We start with a nanobody that lies against a mostly helical patch of an HD domain-containing protein from Faecalibaculum rodentium.

Here is the target: MHPFLFGPGRHRPYNTDMNQSQYEALEEQILDAFAALSHPVLRREALRHTMRVIDMISLLHTDTPLWDRRTAALLHDTGKYLKNSPQHARTSAILCEQLLPEESGIAEAILHHSEKDRIHSPLAEDLKDADVLARWLDDPNRYQHPRLVTARNRLRAATIDSRSTEKQTD

And here is the starting nanobody: EVQLVESGGGLVQPGGSLTLSCAASGFTFGDYSMAWYRQAPGKKRELVAYINSNGLIIYMKSVKGRFTISRDNAKNSVYLQMNSLRAEDTAVYYCAAGHEDSVLRYWGQGTLVTVSS

Co-folded model of the target and the binder:
């Protein structure tokens, strides 16, 4: 089988993770598309929620690659905001596959991000927790979700890890 | 039968321009996402430019500002205007298409762009 003679293939190298430069170019263009939405309530929600999920997924204690996490967060609701799809997770995953055919793990995470009572890949679980945290930040006194306690602990574990290397005995 | 036929490739000097065209047949063009990919020897195939049926346009970082994707639904065609060409733009360029609810299933045979002095 000759890779040159086939379209974007099912053969993906281990080292095809997103890098910072690829992410930043995509972020600029997706956020510009959200900013161009004509409906002002939808426009504000798309920008605010997406940026909060990006922030939350970046801060989680996790082994998944940072730029894959941020890309999943950036794209996770594009089917809702850009295509007005009732099946927004599926439509968002399809857009991810169309833009990033070599990043099937990111599309898988997006596909399942609304199935928060099930377990999927580590990246999918990170996205679910980040989405819940972003919604909680919108309304901390009213928002409730079964994943919220675990998701908040994953933020605390990241904070503790960053400070745990210094311990005073005196 | 869905067919995609690219044209417009060739040899061009650095700083020059080319327009690639992709003529599509066998589907309702207005419901499809279209994209240009490229592959240089020894490298993975990578997205160059994407346009969907709702007007979302995405470019690879290294071509943004130099390349412009456009579509003409009446002619069932998608175009890639390439300006300020560089040696690293040398590649086989592929047109790809898919319904907005599916992966990009259809691929052309490719057109070679060579940027060399």
């Amino acid at each position: 089988m000759h890779p040159f003679l086939f379209g974007p293939g099912r053969h993906r190298p281990y080292n095809t993770d997103m890098n910072q430069s690829q992410y930043e170019a995509l972020e600029e263009q997706i956020l510009d598309a959200f900013a161009a939405l004509s409906h002002p309530v939808l426009r504000r929600e798309a920008l605010r929620h997406t940026m909060r999920v990006i922030d939350m997924i970046s801060l989680l204690h996790t082994d998944t690659p940072l730029w894959d996490r941020r890309t999943a967060a950036l794209l996770h609701d594009t089917g809702k905001y850009l295509k007005n799809s009732p099946q927004h997770a599926r439509t968002s995953a399809i857009l991810c596959e169309q833009l990033l055919p070599e990043e099937s793990g990111i599309a898988e995470a997006i596909l399942h991000h609304s199935e928060k009572d099930r377990i999927h890949s580590p990246l999918a679980e990170d996205l679910k927790d980040a989405d819940v945290l972003a919604r909680w930040l919108d309304d901390p006194n009213r928002y409730q979700h079964p994943r919220l306690v675990t998701a908040r602990n994953r933020l605390r574990a990241a904070t503790i890890d960053s400070r745990s290397t210094e311990k005073q005995t005196d | 039968e869905v067919q995609l036929v690219e044209s417009g490739g060739g040899l061009v000097q650095p700083g020059g321009s080319l327009t690639l065209s992709c003529a599509a047949s066998g589907f309702t063009f207005g419901d499809y996402s279209m994209a240009w990919y490229r592959q240089a020897p020894g490298k993975k195939r990578e997205l160059v430019a994407y346009i969907n049926s709702n007007g979302l346009i995405i470019y690879m970082k290294s071509v943004k500002g130099r390349f412009t994707i456009s579509r003409d639904n009446a002619k069932n065609s998608v175009y890639l205007q390439m300006n300020s060409l560089r040696a690293e733009d040398t590649a086989v360029y592929y047109c790809a298409a898919g319904h907005e609810d599916s992966v990009l299933r259809y691929w052309g045979q490719g057109t070679l762009v060579t940027v060399s002095s």

Every structure and binding outcome here is computed, and none has been measured. Residues are numbered sequentially along each chain, not by an antibody scheme.

At the center is the target's Q98, which forms hydrogen bonds with the binder's S33, Y37, Y50, H99 and S102. Beside it, the binder's L47, Y50, L56 and I58 cover the target's leucines L26, L82, L95 and L99. On the flanks, the binder's Y59 and K64 meet target Q29, and CDR3 reaches target K83. This is our current lead.

We begin with Y59T in CDR2, where the tyrosine's backbone hydrogen-bonds to target Q29. Predicted affinity after Y59T stands far below that of the current lead. The variant has no reliable placement on the target. Perhaps the ring supports this stretch of backbone in a way that a small, branched threonine cannot.

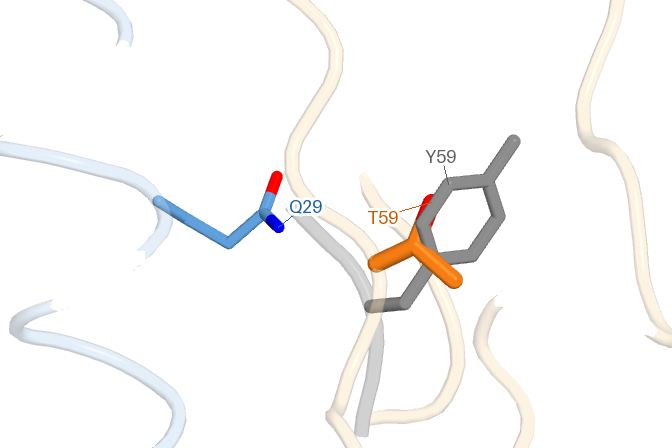
Y59T beside target Q29, with the old side chain in gray, the new one in orange and the target in blue. Here and below, any dashes link polar atoms that lie close in one sampled model; the text counts only contacts that most of the models share.

Next door is I58Y, replacing an isoleucine that rests against target L26, Q29 and L99. This variant is predicted to bind more weakly than the current lead. Tyrosine keeps those partners, but the binder's K61 loses contact with target A25. The larger ring may fit only by nudging the neighboring framework away.

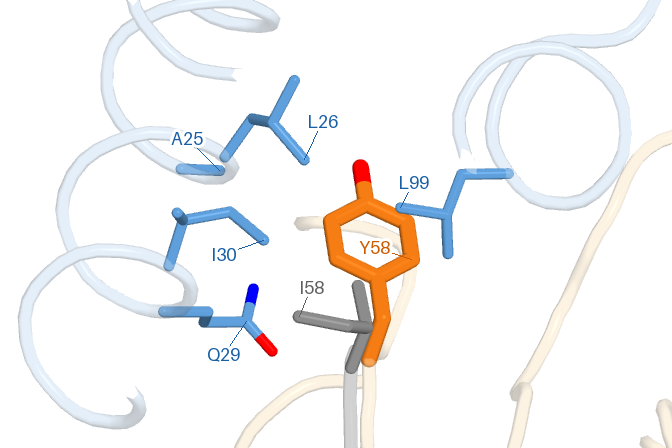
I58Y among target A25, L26, Q29, I30 and L99.

Over in CDR1, S33R replaces a serine that hydrogen-bonds to target Q98. This mutation is predicted to weaken binding greatly. No convincing complex emerges, so we can only infer that arginine is too long for a spot so close to the target's helix.

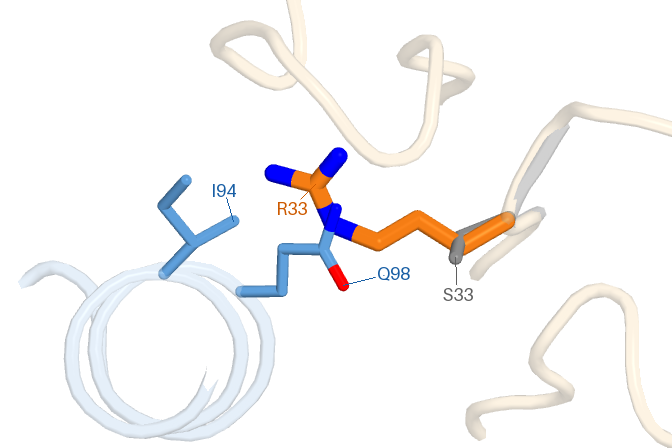
S33R laid onto the earlier design's pose, with target I94 and Q98.

Now take L104Y in CDR3, where the leucine leans on target Q98. The computed outcome is a gain in binding, and this design becomes the current lead. Curiously, the tyrosine has no lasting contact with the target. The pose shifts: binder K44 meets target E102, binder E100 settles against target K83, and binder D101 gains a backbone hydrogen bond to target R90, while S102 gives up its bond to Q98. The benefit therefore seems indirect, arising from how the nanobody sits.

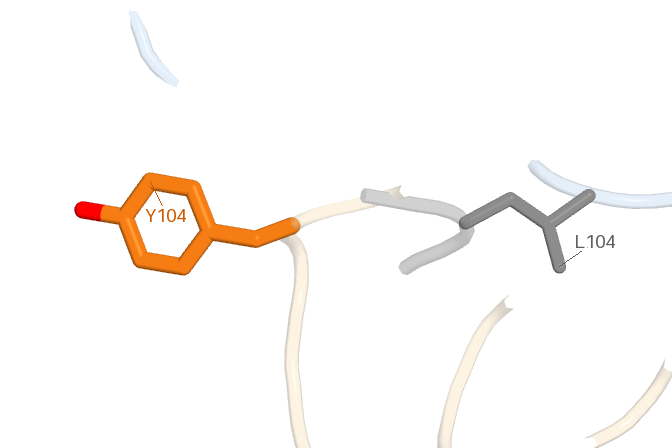
L104Y, with the old binder laid onto the new pose and no target residue near enough to draw.

The next design pairs Y50F with N54E in CDR2. Y50 lies against target L95, Q98 and L99 and hydrogen-bonds to Q98, while N54 just grazes target L82. Modeled affinity stands above that of the current lead, so both mutations carry forward. Phenylalanine preserves the packing without the hydrogen bond, and E54 lightly brushes target L82 and K83. A less polar ring may suit the leucines, and an acid may suit the lysine, but we cannot divide the credit.

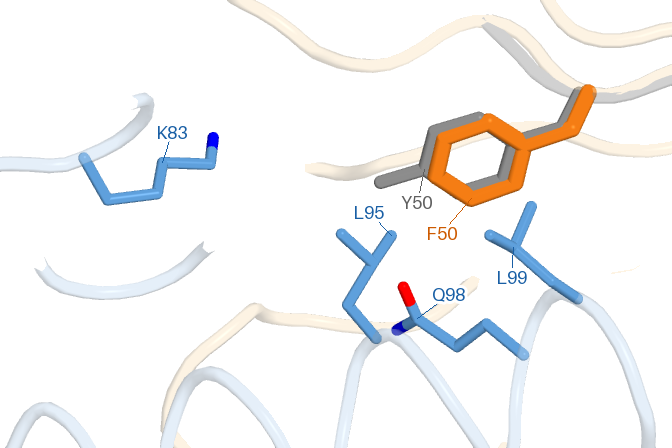
Y50F with target K83, L95, Q98 and L99.

Back in CDR3, D101E lengthens a residue whose backbone hydrogen-bonds to target R90. This variant is expected to bind more strongly than the current lead, and takes its place. The glutamate hydrogen-bonds to target S85 and T91 and nestles against T91, while binder L56 renews its contact with target L82. The charge is unchanged, so the extra carbon probably matters by bringing the carboxylate within reach of those polar partners.

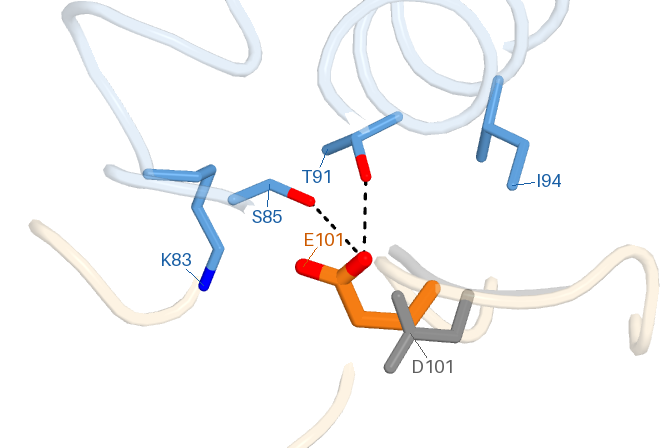
D101E with target K83, S85, T91 and I94.

What about H99F, in the same loop? The histidine makes a backbone hydrogen bond to target Q98. In the prediction, this mutation sharply weakens binding. Phenylalanine only skims target I94 and Q98, and binder E101 loses its hold on target T91. Histidine's polar side chain may help shape the loop for both contacts.

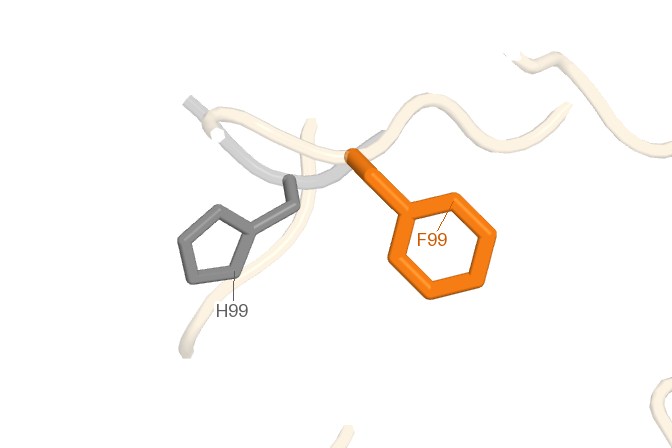
H99F, with no target residue close enough to draw.

L56V shortens a CDR2 leucine that sits against target L82 and L95. The predicted outcome is a large loss of binding. The variant finds no dependable way to sit on the target. Valine is still hydrophobic, which suggests that leucine's reach and shape matter too.

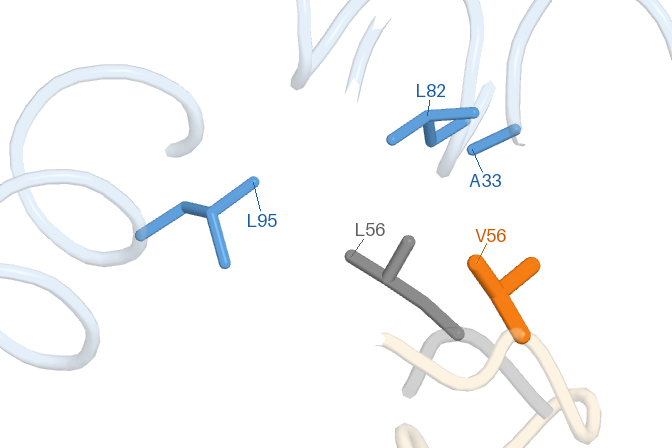
L56V near target A33, L82 and L95.

We return to the tyrosine whose backbone bonds to target Q29, this time with Y59L. Computed affinity falls far below that of the current lead. Leucine hardly reaches Q29, and the effect spreads: binder K64, L56 and S33 lose their contacts with target Q29, L95 and Q98, respectively. Together with threonine, this suggests that the tyrosine positions much of the binding face.

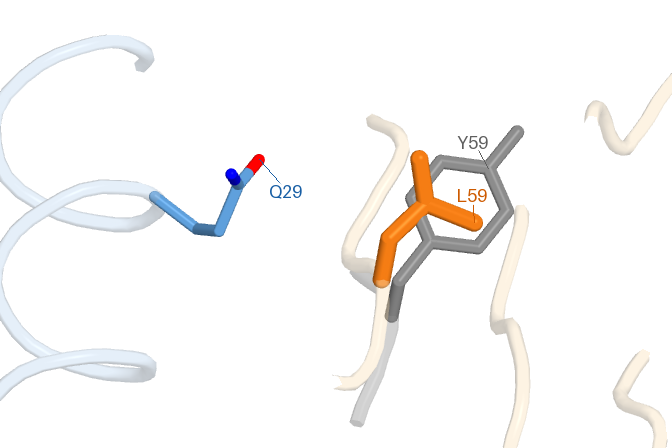
Y59L beside target Q29.

S33E puts an acid in place of the serine that bonds to target Q98. This variant is expected to bind far more weakly than the current lead. Its placement is too uncertain to read contacts from. Since arginine fares similarly with the opposite charge, the likely trouble is size, or burying a charge of either sign.

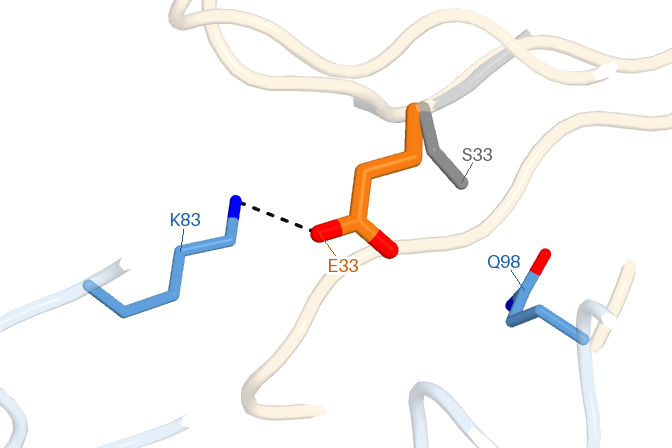
S33E with target K83 and Q98.

Now consider S102D in CDR3, where the serine currently just brushes target R90 and I94. This mutation leaves predicted binding about as it is, so we keep the serine. Aspartate does form a salt bridge with R90, and binder K44 gains a hydrogen bond to target T16. The cost of pulling charged groups away from water may cancel the benefit.

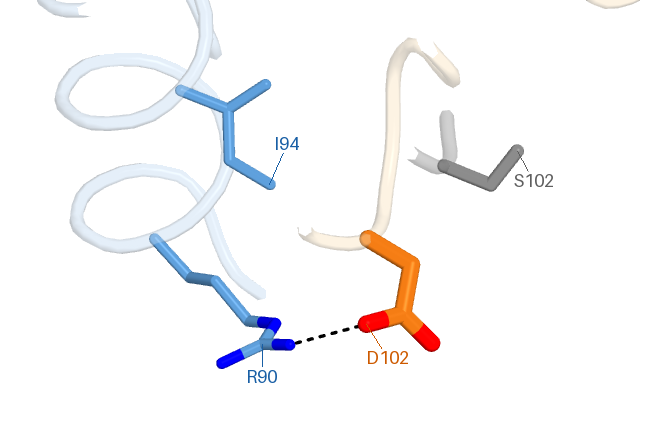
S102D with target R90 and I94.

One residue along, V103Q replaces a valine in faint contact with target F6 and R90. The modeled outcome is no real change in binding, and valine stays. Glutamine merely grazes target P3, F4 and L5, apparently trading one marginal set of contacts for another.

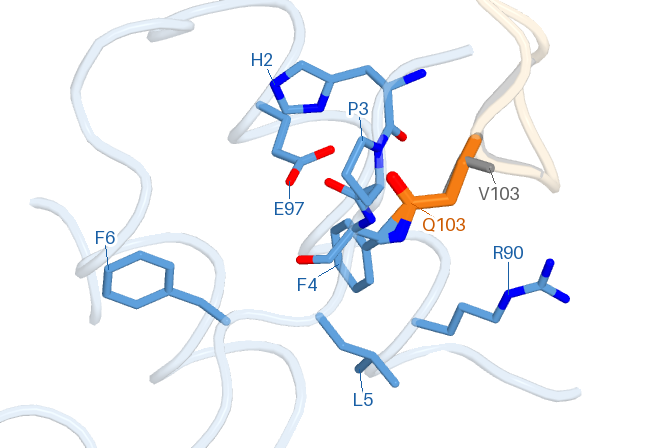
V103Q with nearby target residues including P3, F4, L5, F6 and R90.

I58Q takes us back to CDR2, where the isoleucine now lies against target Q29, I30 and L99. Predicted affinity stands far below that of the current lead. No trustworthy bound arrangement appears. This site seems to want a compact hydrophobic group: tyrosine offers nonpolar surface with excess bulk, whereas glutamine offers little of that surface.

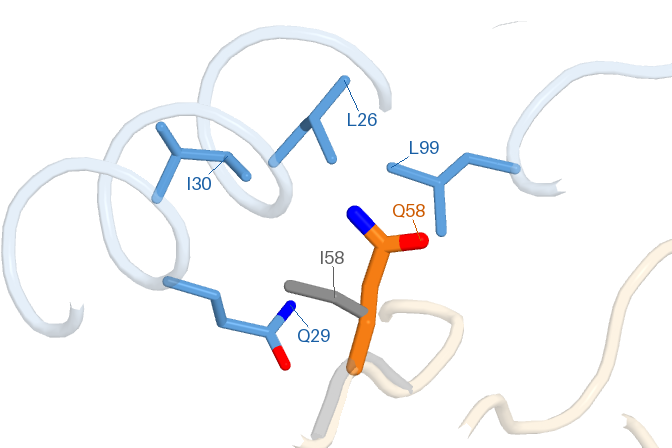
I58Q laid onto the earlier design's pose, with target L26, Q29, I30 and L99.

With R105H, we change a CDR3 arginine that rests on target Q98. This variant is predicted to bind much more weakly than the current lead. Histidine still touches Q98, yet binder E101 loses both its hydrogen bond and its packing with target T91. As with H99F, the cost may come from disturbing the loop.

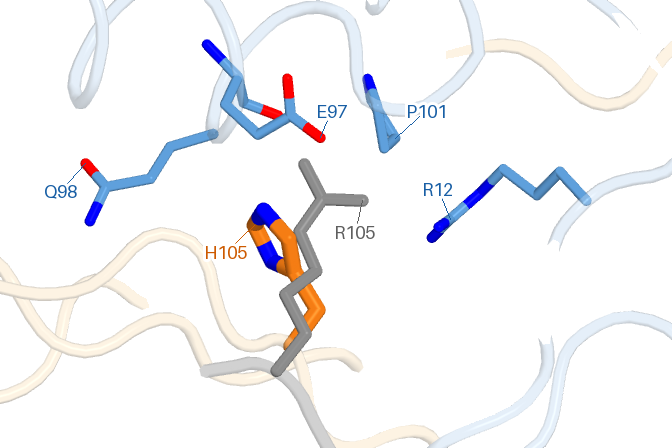
R105H, with the old binder laid onto the new pose, near target R12, E97, Q98 and P101.

Another design combines H99Y and V103N. H99 has its backbone bond to target Q98, and V103 lightly touches target F6 and R90. Together, these CDR3 mutations are predicted to weaken binding severely. Tyrosine keeps the backbone bond and asparagine skims target F4 and I94, but binder E101 again lets go of target T91. The earlier single mutations cast suspicion on position 99, though neither of these substitutions is tested alone.

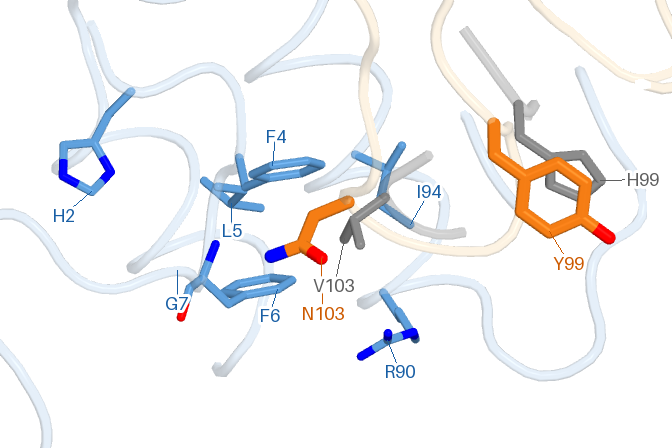
H99Y and V103N, with target residues including F4, F6, R90 and I94.

E101H replaces the glutamate that hydrogen-bonds to target S85 and T91 and lies against T91. The computed outcome is a loss of binding. Histidine rests against target K83 instead, without those hydrogen bonds, and binder L56 slips off target L82. Taken with aspartate, this suggests that the position benefits from both a carboxylate and enough length to deliver it.

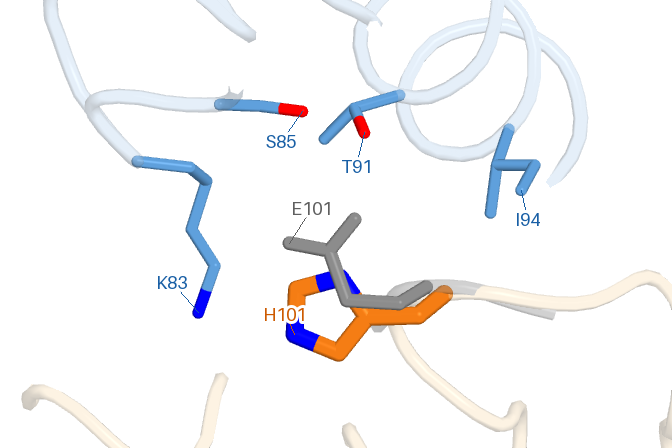
E101H with target K83, S85, T91 and I94.

So the best design overall carries Y50F, N54E, D101E and L104Y. It is predicted to bind far better than the starting nanobody, and its interface is modeled with confidence.

Here is its sequence: EVQLVESGGGLVQPGGSLTLSCAASGFTFGDYSMAWYRQAPGKKRELVAFINSEGLIIYMKSVKGRFTISRDNAKNSVYLQMNSLRAEDTAVYYCAAGHEESVYRYWGQGTLVTVSS

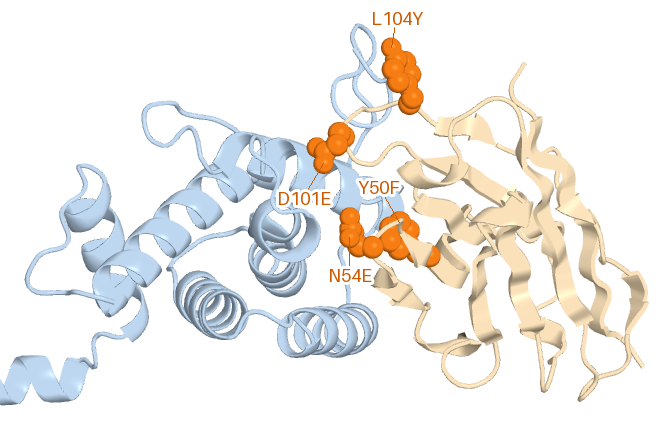
The final complex, with the target in pale blue, the binder in pale orange and the side chains that differ from the start as orange spheres.

What, then, does this target want? The predictions favor a closely fitted hydrophobic surface over its I30, L82, L95 and L99. On the binder, that means leucine at 47, an aromatic ring at 50, leucine's full reach at 56 and a compact isoleucine at 58, with Y59 apparently supporting them. Around target Q98, they favor a small hydrogen-bonding serine at 33, alongside Y37, H99 and R105.

At the polar edge, they favor well-placed acids. In the final model, binder E54 and E100 form salt bridges with target K83, binder S53 hydrogen-bonds to the same lysine, and binder E101 reaches target S85 and T91. Tyrosine at 104 seems to help through the pose.

The things to avoid are long, charged side chains at 33, a shorter one at 56, bulky or polar ones at 58, and losing the ring at 59. Be wary, too, of mutations at 99 or 105 that separate binder E101 from target T91. And remember position 102: a new salt bridge does not by itself guarantee stronger predicted binding.